Q: What are the two sequences?

A: The target, a TerB family tellurite resistance protein, is: MKTQEDIIIDFYQNLGKLFYAIAATDKKVHPAEVTKLQELVEKYWLDVSVIEDVHYKDGANKIVLFFQTLNNEGKLSAKTCFKDFVTYKNENKHLFTDNLKRLIIKTATEMAHAFSGLNKSELIVLAKLDIELKNI

The starting binder, an antibody Fv, is: VH: DVQLQQSGAELVRPGASVKLSCKASGYAVDERAIHWVKQTPVHGLEWIGAINLFFGLTAYSQKFKGKATKTADKSSSTAYMELRSLTSEDSAVYYCTIRIRGRNIKDYWGQGTLVTVSS VL: DIVMTQSPKSMSMSVGERVTLSCKASENVGNYLSWYQQKPEQSPKLLIYGASKRYTGVPDRFTGSGSATDFTLTLSSVQAEDLADYYCGQNFSQSKTFGAGTKLELK

Folding the sequences together gives this model.
């Protein structure tokens, strides 16, 4: 049986995979994209509870840590990371409330817009994400 | 710049409930969390919790679970906090506050609302 | 919850003296620590964020230092207008917590 800390760490890890998949789609991750993710996490995620009325000592800054680990190791492709996120979401649908889905989509969209606007590959990944989050 | 205007002082009896408001105006406040902080002479500043106006997501301090309920009206950029089952320990000044993070941090506090619980 | 312990509870000082205030966290909070000043009948005002960064408009005599669990606010030369309560607060965890405060008095 997983502890609440294990649940939240897994959740942040899989968000790191999602945002890495968006940043690394058909390109190398630019250092400014790491900075942008940090800004978005500080803006949207630091004050949010994943599980209603429960708090955790480890903060949402772990999203950035997991993103950086994926980027530094370079072992997983953008496609694999997106697939892993979808698998995680399908196994843990109860965590993905409507408000949290909207926050995830907002963050992913701003991440994709970070540099020179959206390209075709990023639009496709965002469309897939939207479809997957609607598929309960 | 952001301004946080809080509702006026409250004098209430033990066992009653009170609903406090915090109206945010100015730059880009609708995507940010509004935090609530209690202040008493004995305990100083205590964080109660937060609500994100746009997403409706909340967070609560363990101490204040069951005591405080937060809601929001996005159309008026107003956060509400209801305190229930009031006792003398709930007598305090209650602040709302926003921190806007980015290249330059901005930190805004409301003027505070005095709640006095007396028989 | 992360417990923030401030010391001393109060302190009496003369203008021009150096003041050192302590804030200790029960767990590692990295650099996610802020210092606030509150004057009588006013809202708290941010002095220091990120453990050591001065907020806009804060005089150079205020210096924050420390990391992880041990933090210090130093006033190099106390002025009359520095009479206030001083609080530290952490925002490392989702559940934010503050110290109990230090009251700074003249004399």

Binder residues are marked HC (heavy chain) or LC (light chain) and numbered sequentially along each chain; unmarked residues belong to the target. All structures and binding effects here are computed, not measured.

Q: Where does the antibody sit?

A: It covers a helix bearing Glu42, Lys43 and Leu46, the following loop from Asp47 to Lys57, and another helix running through Asn99 to Lys106. CDR-H2 lies against that second helix, CDR-L3 follows the loop, and both chains meet at Asp47.

Q: What does HC Arg32 to Asn, in CDR-H1, do?

A: Computed binding goes up. The arginine rests against Lys43, putting positive charges side by side, whereas neutral asparagine only grazes it. Relief of that repulsion probably explains the gain. Nearby, HC Glu31 loses a salt bridge with Lys106 but also escapes the like charge of Glu110. This variant becomes the incumbent, the best design so far, on which further mutations are made.

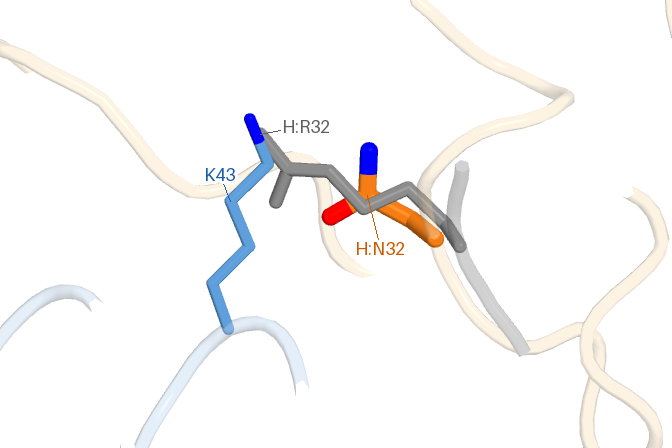
HC Arg32 to Asn beside Lys43, with the old side chain gray, the new one orange and target residues blue. Dashes in these pictures mark polar contacts in a single prediction; a bond that most other predictions lack is treated as absent in the text.

Q: How about HC Gly56 to Asp in CDR-H2, with LC Gln94 to Asn in CDR-L3?

A: Predicted binding is improved, and both mutations are kept. HC position 56 only brushes Asn99 either way. LC Gln94 hydrogen-bonds to Tyr56 and the Val48 backbone; the shorter asparagine bonds to Ser49 and the backbones of Val54 and Tyr56, still leaning on Tyr56. LC Phe92 also gains contact with Gly59. A better fit between amide and loop is plausible, though neither mutation is tested alone.

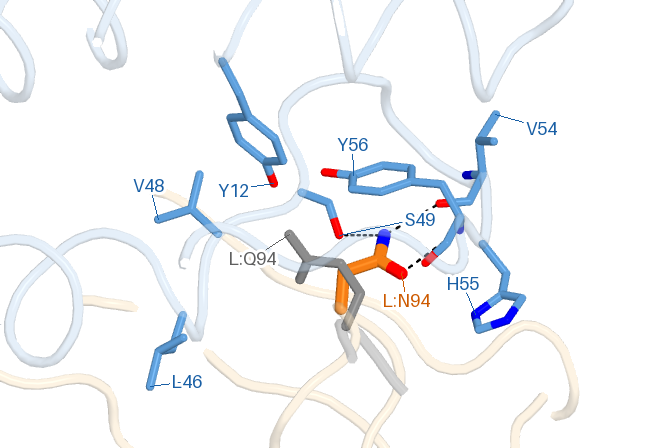
LC Gln94 to Asn, with target residues including Val48, Ser49, Val54 and Tyr56.

Q: And HC His35 to Tyr in CDR-H1, with HC Leu57 to Ile in CDR-H2?

A: Computed binding goes down sharply, so the incumbent stays. The tyrosine keeps the histidine's hydrogen bond to Asp47. HC Leu57, however, nestles among Val48, Asn99, Leu100 and Leu103, and isoleucine retains only Asn99. Branching closer to the backbone may keep it from reaching the hydrophobic residues, although the bulkier tyrosine could also contribute. LC Tyr32 loses its hydrogen bond to Gln38 too.

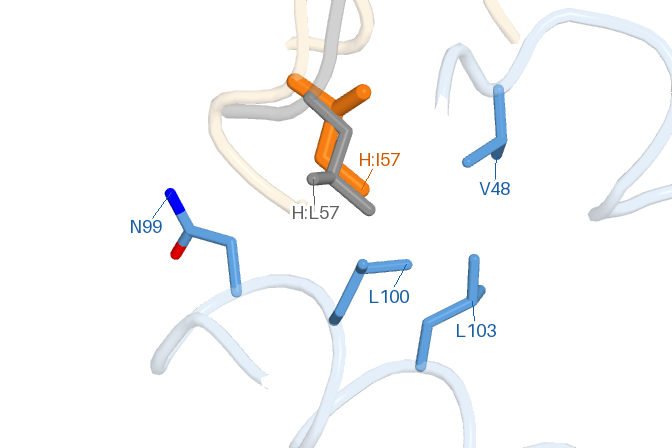
HC Leu57 to Ile, with Val48, Asn99, Leu100 and Leu103.

Q: What comes of HC Ala59 to Ile in CDR-H2, plus LC Tyr32 to Phe in CDR-L1?

A: Predicted binding is essentially unchanged, and neither is kept. HC position 59 trades contact with Asp47 and Val48 for Ser49 and His55. Without the hydroxyl, LC Phe32 gives up hydrogen bonds to Gln38 and Glu42, but its ring still lies against Glu42, Leu46 and Asn61. HC Leu57 loses Val48, and LC Asn94 switches a bond from Ser49 to the Val48 backbone. Gains and losses may cancel, or the ring may matter more than its hydroxyl.

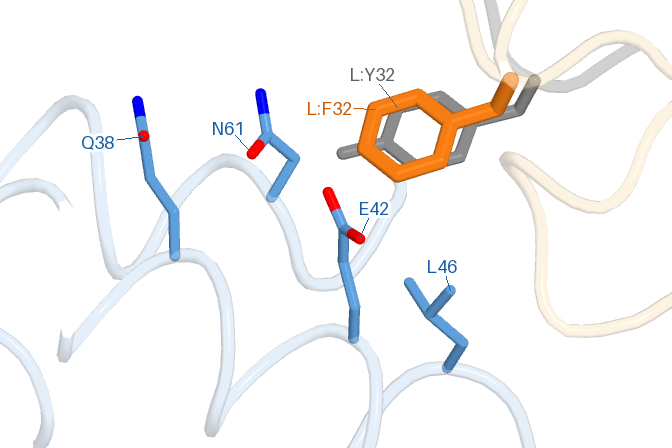
LC Tyr32 to Phe, with Gln38, Glu42, Leu46 and Asn61.

Q: Suppose HC Phe55 goes to Trp and HC Thr58 to Leu in CDR-H2, and LC Glu27 to Ala in CDR-L1?

A: Predicted binding is greatly reduced, and all three are dropped. HC Phe55 sits against Tyr44, Arg102, Leu103 and Lys106; tryptophan loses Tyr44, while making a backbone hydrogen bond to Asn99. HC position 58 loses its backbone-to-backbone bond with Ser49, and LC Ala27 cannot form the glutamate's salt bridge with Lys57. HC Arg101 also releases the Glu42 backbone. Any of these losses could matter.

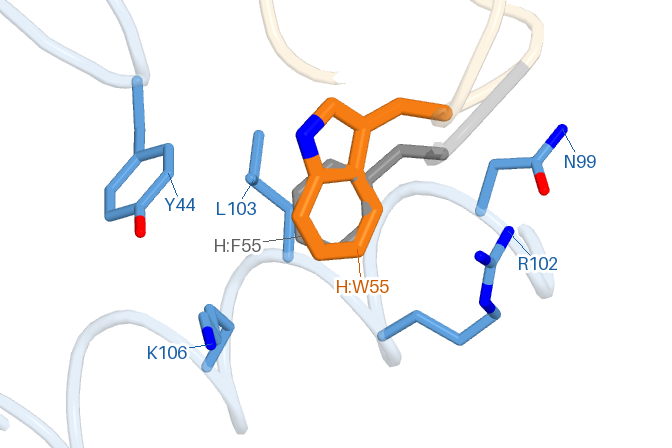
HC Phe55 to Trp, with Tyr44, Asn99, Arg102, Leu103 and Lys106.

Q: What about LC Lys96 to Thr, in CDR-L3?

A: Computed binding goes down steeply, leaving the incumbent in place. The lysine forms a salt bridge with Asp47 and a hydrogen bond to the Leu46 backbone. Threonine, short and uncharged, makes no lasting contact, and a new contact between HC Tyr60 and Asp53 does not compensate. This suggests that Asp47 needs a positive partner with enough reach.

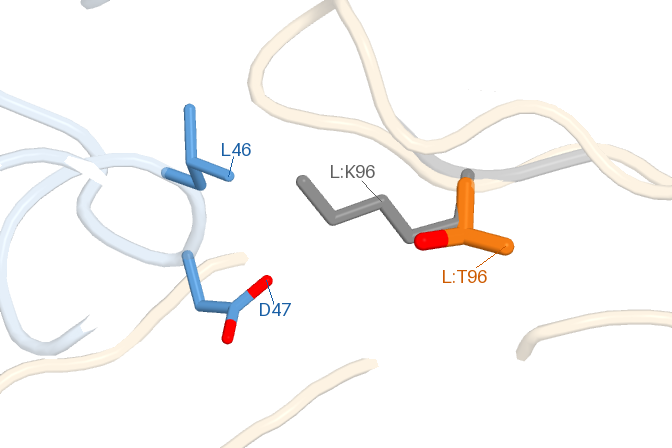
LC Lys96 to Thr, with Leu46 and Asp47.

Q: How does HC Leu57 to His fare?

A: Predicted binding is strongly reduced, and the leucine stays. Histidine still touches Val48 and Asn99 but loses Leu100 and Leu103, as isoleucine does. A flat, polar ring seems a poor match for those leucines. Other contacts go too: the HC Glu31 salt bridge with Lys43, the HC Phe54 backbone bond to Arg102, and HC Phe55 against Lys106. HC Leu57 may therefore help seat its whole loop.

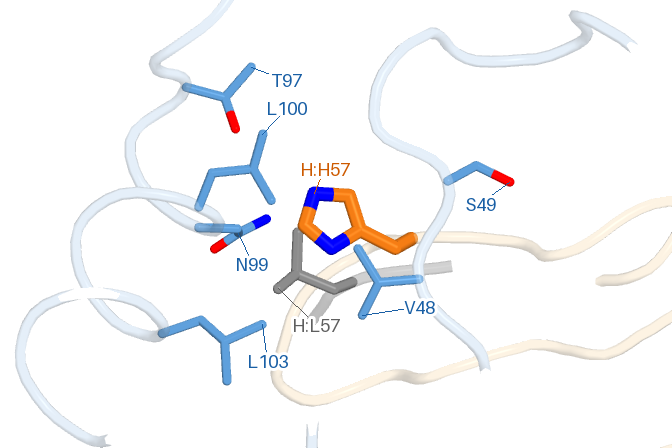
HC Leu57 to His, with target residues including Val48, Asn99, Leu100 and Leu103.

Q: And HC Leu57 to Gln, together with LC Ser93 to Thr in CDR-L3?

A: Computed binding goes down a long way, and the variant is set aside. The complex cannot be modelled with confidence, so there are no new contacts to read. LC Ser93 only skims Leu46 and residues His55 to Lys57 in the incumbent. A polar amide at the hydrophobic patch is the likelier culprit, given the other HC position 57 variants, but the threonine cannot be excluded.

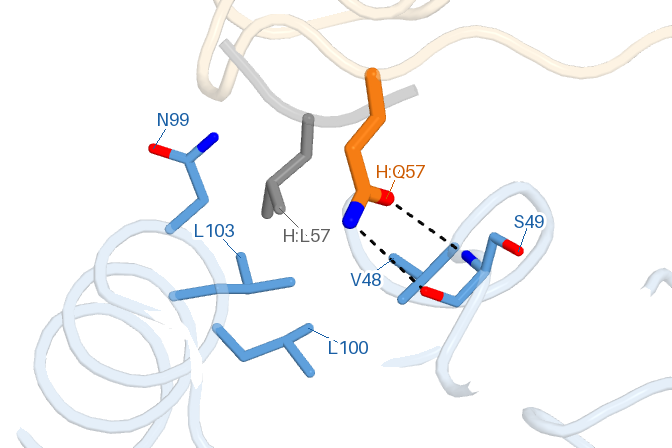
HC Leu57 to Gln, with Val48, Ser49, Asn99, Leu100 and Leu103.

Q: What happens with HC Asp56 back to Gly, HC Arg101 to Tyr in CDR-H3, and LC Asn94 to Gly?

A: Predicted binding is reduced, so none carries forward. HC position 56 still just brushes Asn99. Tyrosine lies against Glu42 and Lys43 but lacks the arginine's salt bridge with Asp47 and bond to the Glu42 backbone. LC Gly94, having no side chain, loses the asparagine's hydrogen bonds to the loop. LC Tyr32 also loses its bond to Glu42, and LC Phe92 leaves Gly59. The missing polar contacts probably share responsibility.

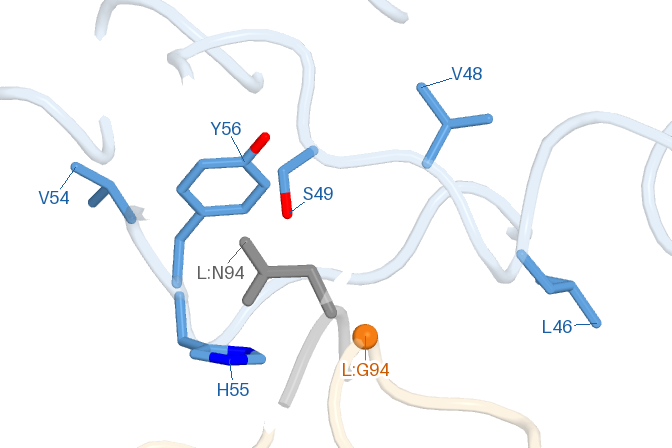
LC Asn94 to Gly, with target residues including Ser49, Val54, His55 and Tyr56.

Q: How about HC Ala33 to Leu in CDR-H1, with LC Phe92 to Tyr in CDR-L3?

A: Computed binding goes down heavily, and both are discarded. No reliable arrangement of the complex emerges. In the incumbent, HC Ala33 sits against Asp47, and LC Phe92 against Asp58 and Gly59. Both replacements are larger, so crowding is possible, particularly around Asp47, but that remains a guess.

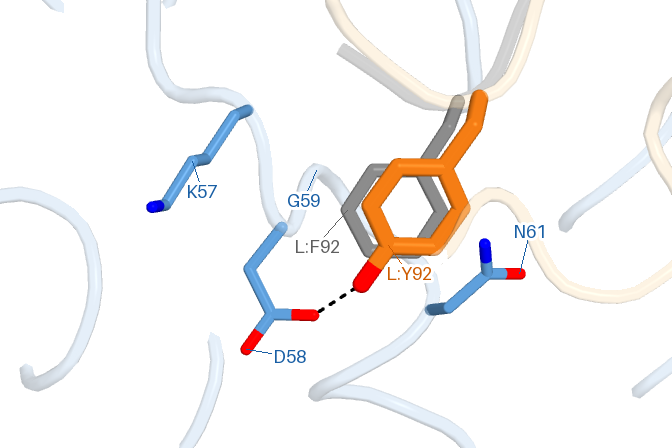
LC Phe92 to Tyr, with Lys57, Asp58, Gly59 and Asn61.

Q: What follows from HC Phe54 to Glu and HC Thr58 to Ser, both in CDR-H2, with LC Phe92 to Leu?

A: Predicted binding is improved, making this the incumbent. Both HC positions keep their backbone hydrogen bonds, 54 to Arg102 and 58 to Ser49. LC Leu92 stays against Gly59 and exchanges Asp58 for Asn61. Glutamate may suit the positive surroundings of Arg102, though no salt bridge appears, and leucine may fit more comfortably than a ring. These modest changes do not reveal which mutation helps.

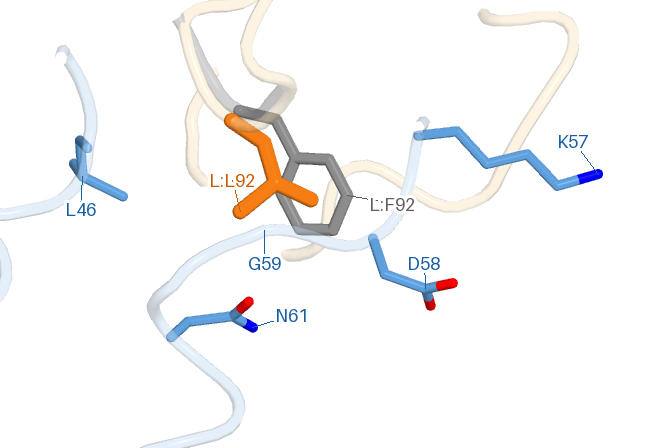
LC Phe92 to Leu, with target residues including Asp58, Gly59 and Asn61.

Q: And HC Arg101 to Pro, with LC Leu92 to Met?

A: Here computed binding goes down, and the incumbent holds. Proline keeps contact with Lys43 but loses Glu42, having no way to donate the arginine's hydrogen bond to that backbone. Methionine only skims Gly59, Asn61 and their neighbors. LC Tyr32 loses its bonds to Gln38 and Glu42, and HC Asp56 loses a backbone bond to Asn99 present in this incumbent. Both variants that replace HC Arg101 weaken the hold on Glu42, though each includes other mutations.

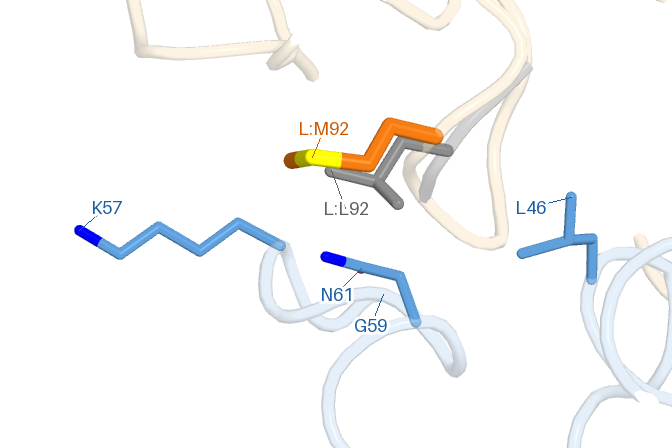
LC Leu92 to Met, with Leu46, Lys57, Gly59 and Asn61.

Q: What does HC Asn104 to Ile, in CDR-H3, do?

A: It leaves predicted binding about unchanged and is not adopted. Neither side chain holds a contact with the target, so the added hydrophobic surface apparently has nothing to cover.

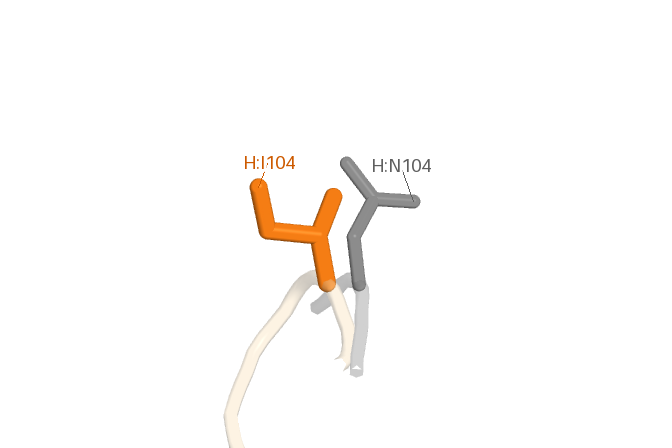
HC Asn104 to Ile, with no target residue near enough to show.

Q: And LC Gly30 to Leu, in CDR-L1?

A: Predicted binding is effectively unchanged, and the glycine stays. Leucine just reaches Asn61, where glycine has no stable contact. LC Tyr32 gains a hydrogen bond to Asn61, while HC Asp56 loses its bond to Asn99 and LC Leu92 loses Gly59. These shifts seem to balance out.

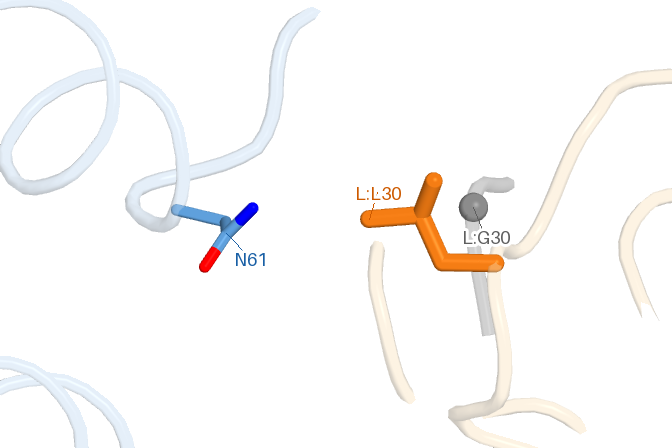
LC Gly30 to Leu, beside Asn61.

Q: Which design is best overall?

A: The one carrying HC Asn32, Glu54, Asp56 and Ser58, with LC Leu92 and Asn94. Its predicted binding is greatly improved over the start, and its interface is modelled with confidence. Its sequence is: VH: DVQLQQSGAELVRPGASVKLSCKASGYAVDENAIHWVKQTPVHGLEWIGAINLEFDLSAYSQKFKGKATKTADKSSSTAYMELRSLTSEDSAVYYCTIRIRGRNIKDYWGQGTLVTVSS VL: DIVMTQSPKSMSMSVGERVTLSCKASENVGNYLSWYQQKPEQSPKLLIYGASKRYTGVPDRFTGSGSATDFTLTLSSVQAEDLADYYCGQNLSNSKTFGAGTKLELK

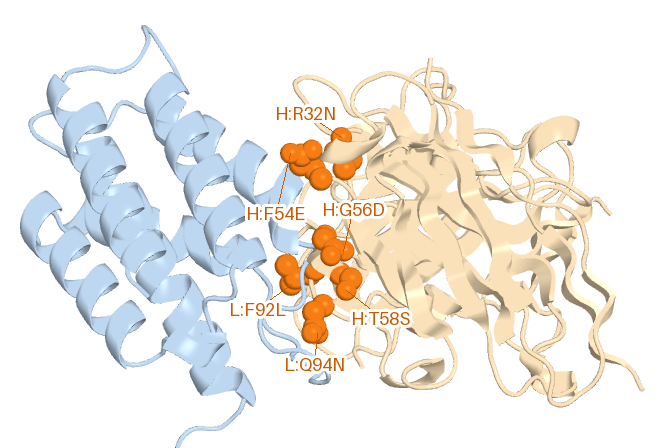
The final complex, with the target pale blue, the binder pale orange and side chains that differ from the start as orange spheres.

Q: What does this target want from a binder?

A: The predictions most clearly favor leucine at HC 57, against Val48, Leu100 and Leu103; lysine at LC 96, paired with Asp47; and neutral asparagine over arginine at HC 32, beside Lys43.

Less certainly, because the mutations come in groups, they favor phenylalanine at HC 55 against Tyr44 and Leu103, arginine at HC 101 reaching the Glu42 backbone, and glutamate at LC 27 opposite Lys57. Along the target's loop, they lean toward asparagine at LC 94, leucine at LC 92, and serine or threonine at HC 58 to keep the backbone bond with Ser49. HC Glu54 suits the modelled interface near Arg102, and either tyrosine or phenylalanine seems acceptable at LC 32.

They argue against polar or differently branched residues at HC 57, losing the charge at LC 96, crowding Lys43 with positive charge and, tentatively, adding bulk around Asp47. Extra hydrophobic groups at HC 104 or LC 30 bring no computed gain.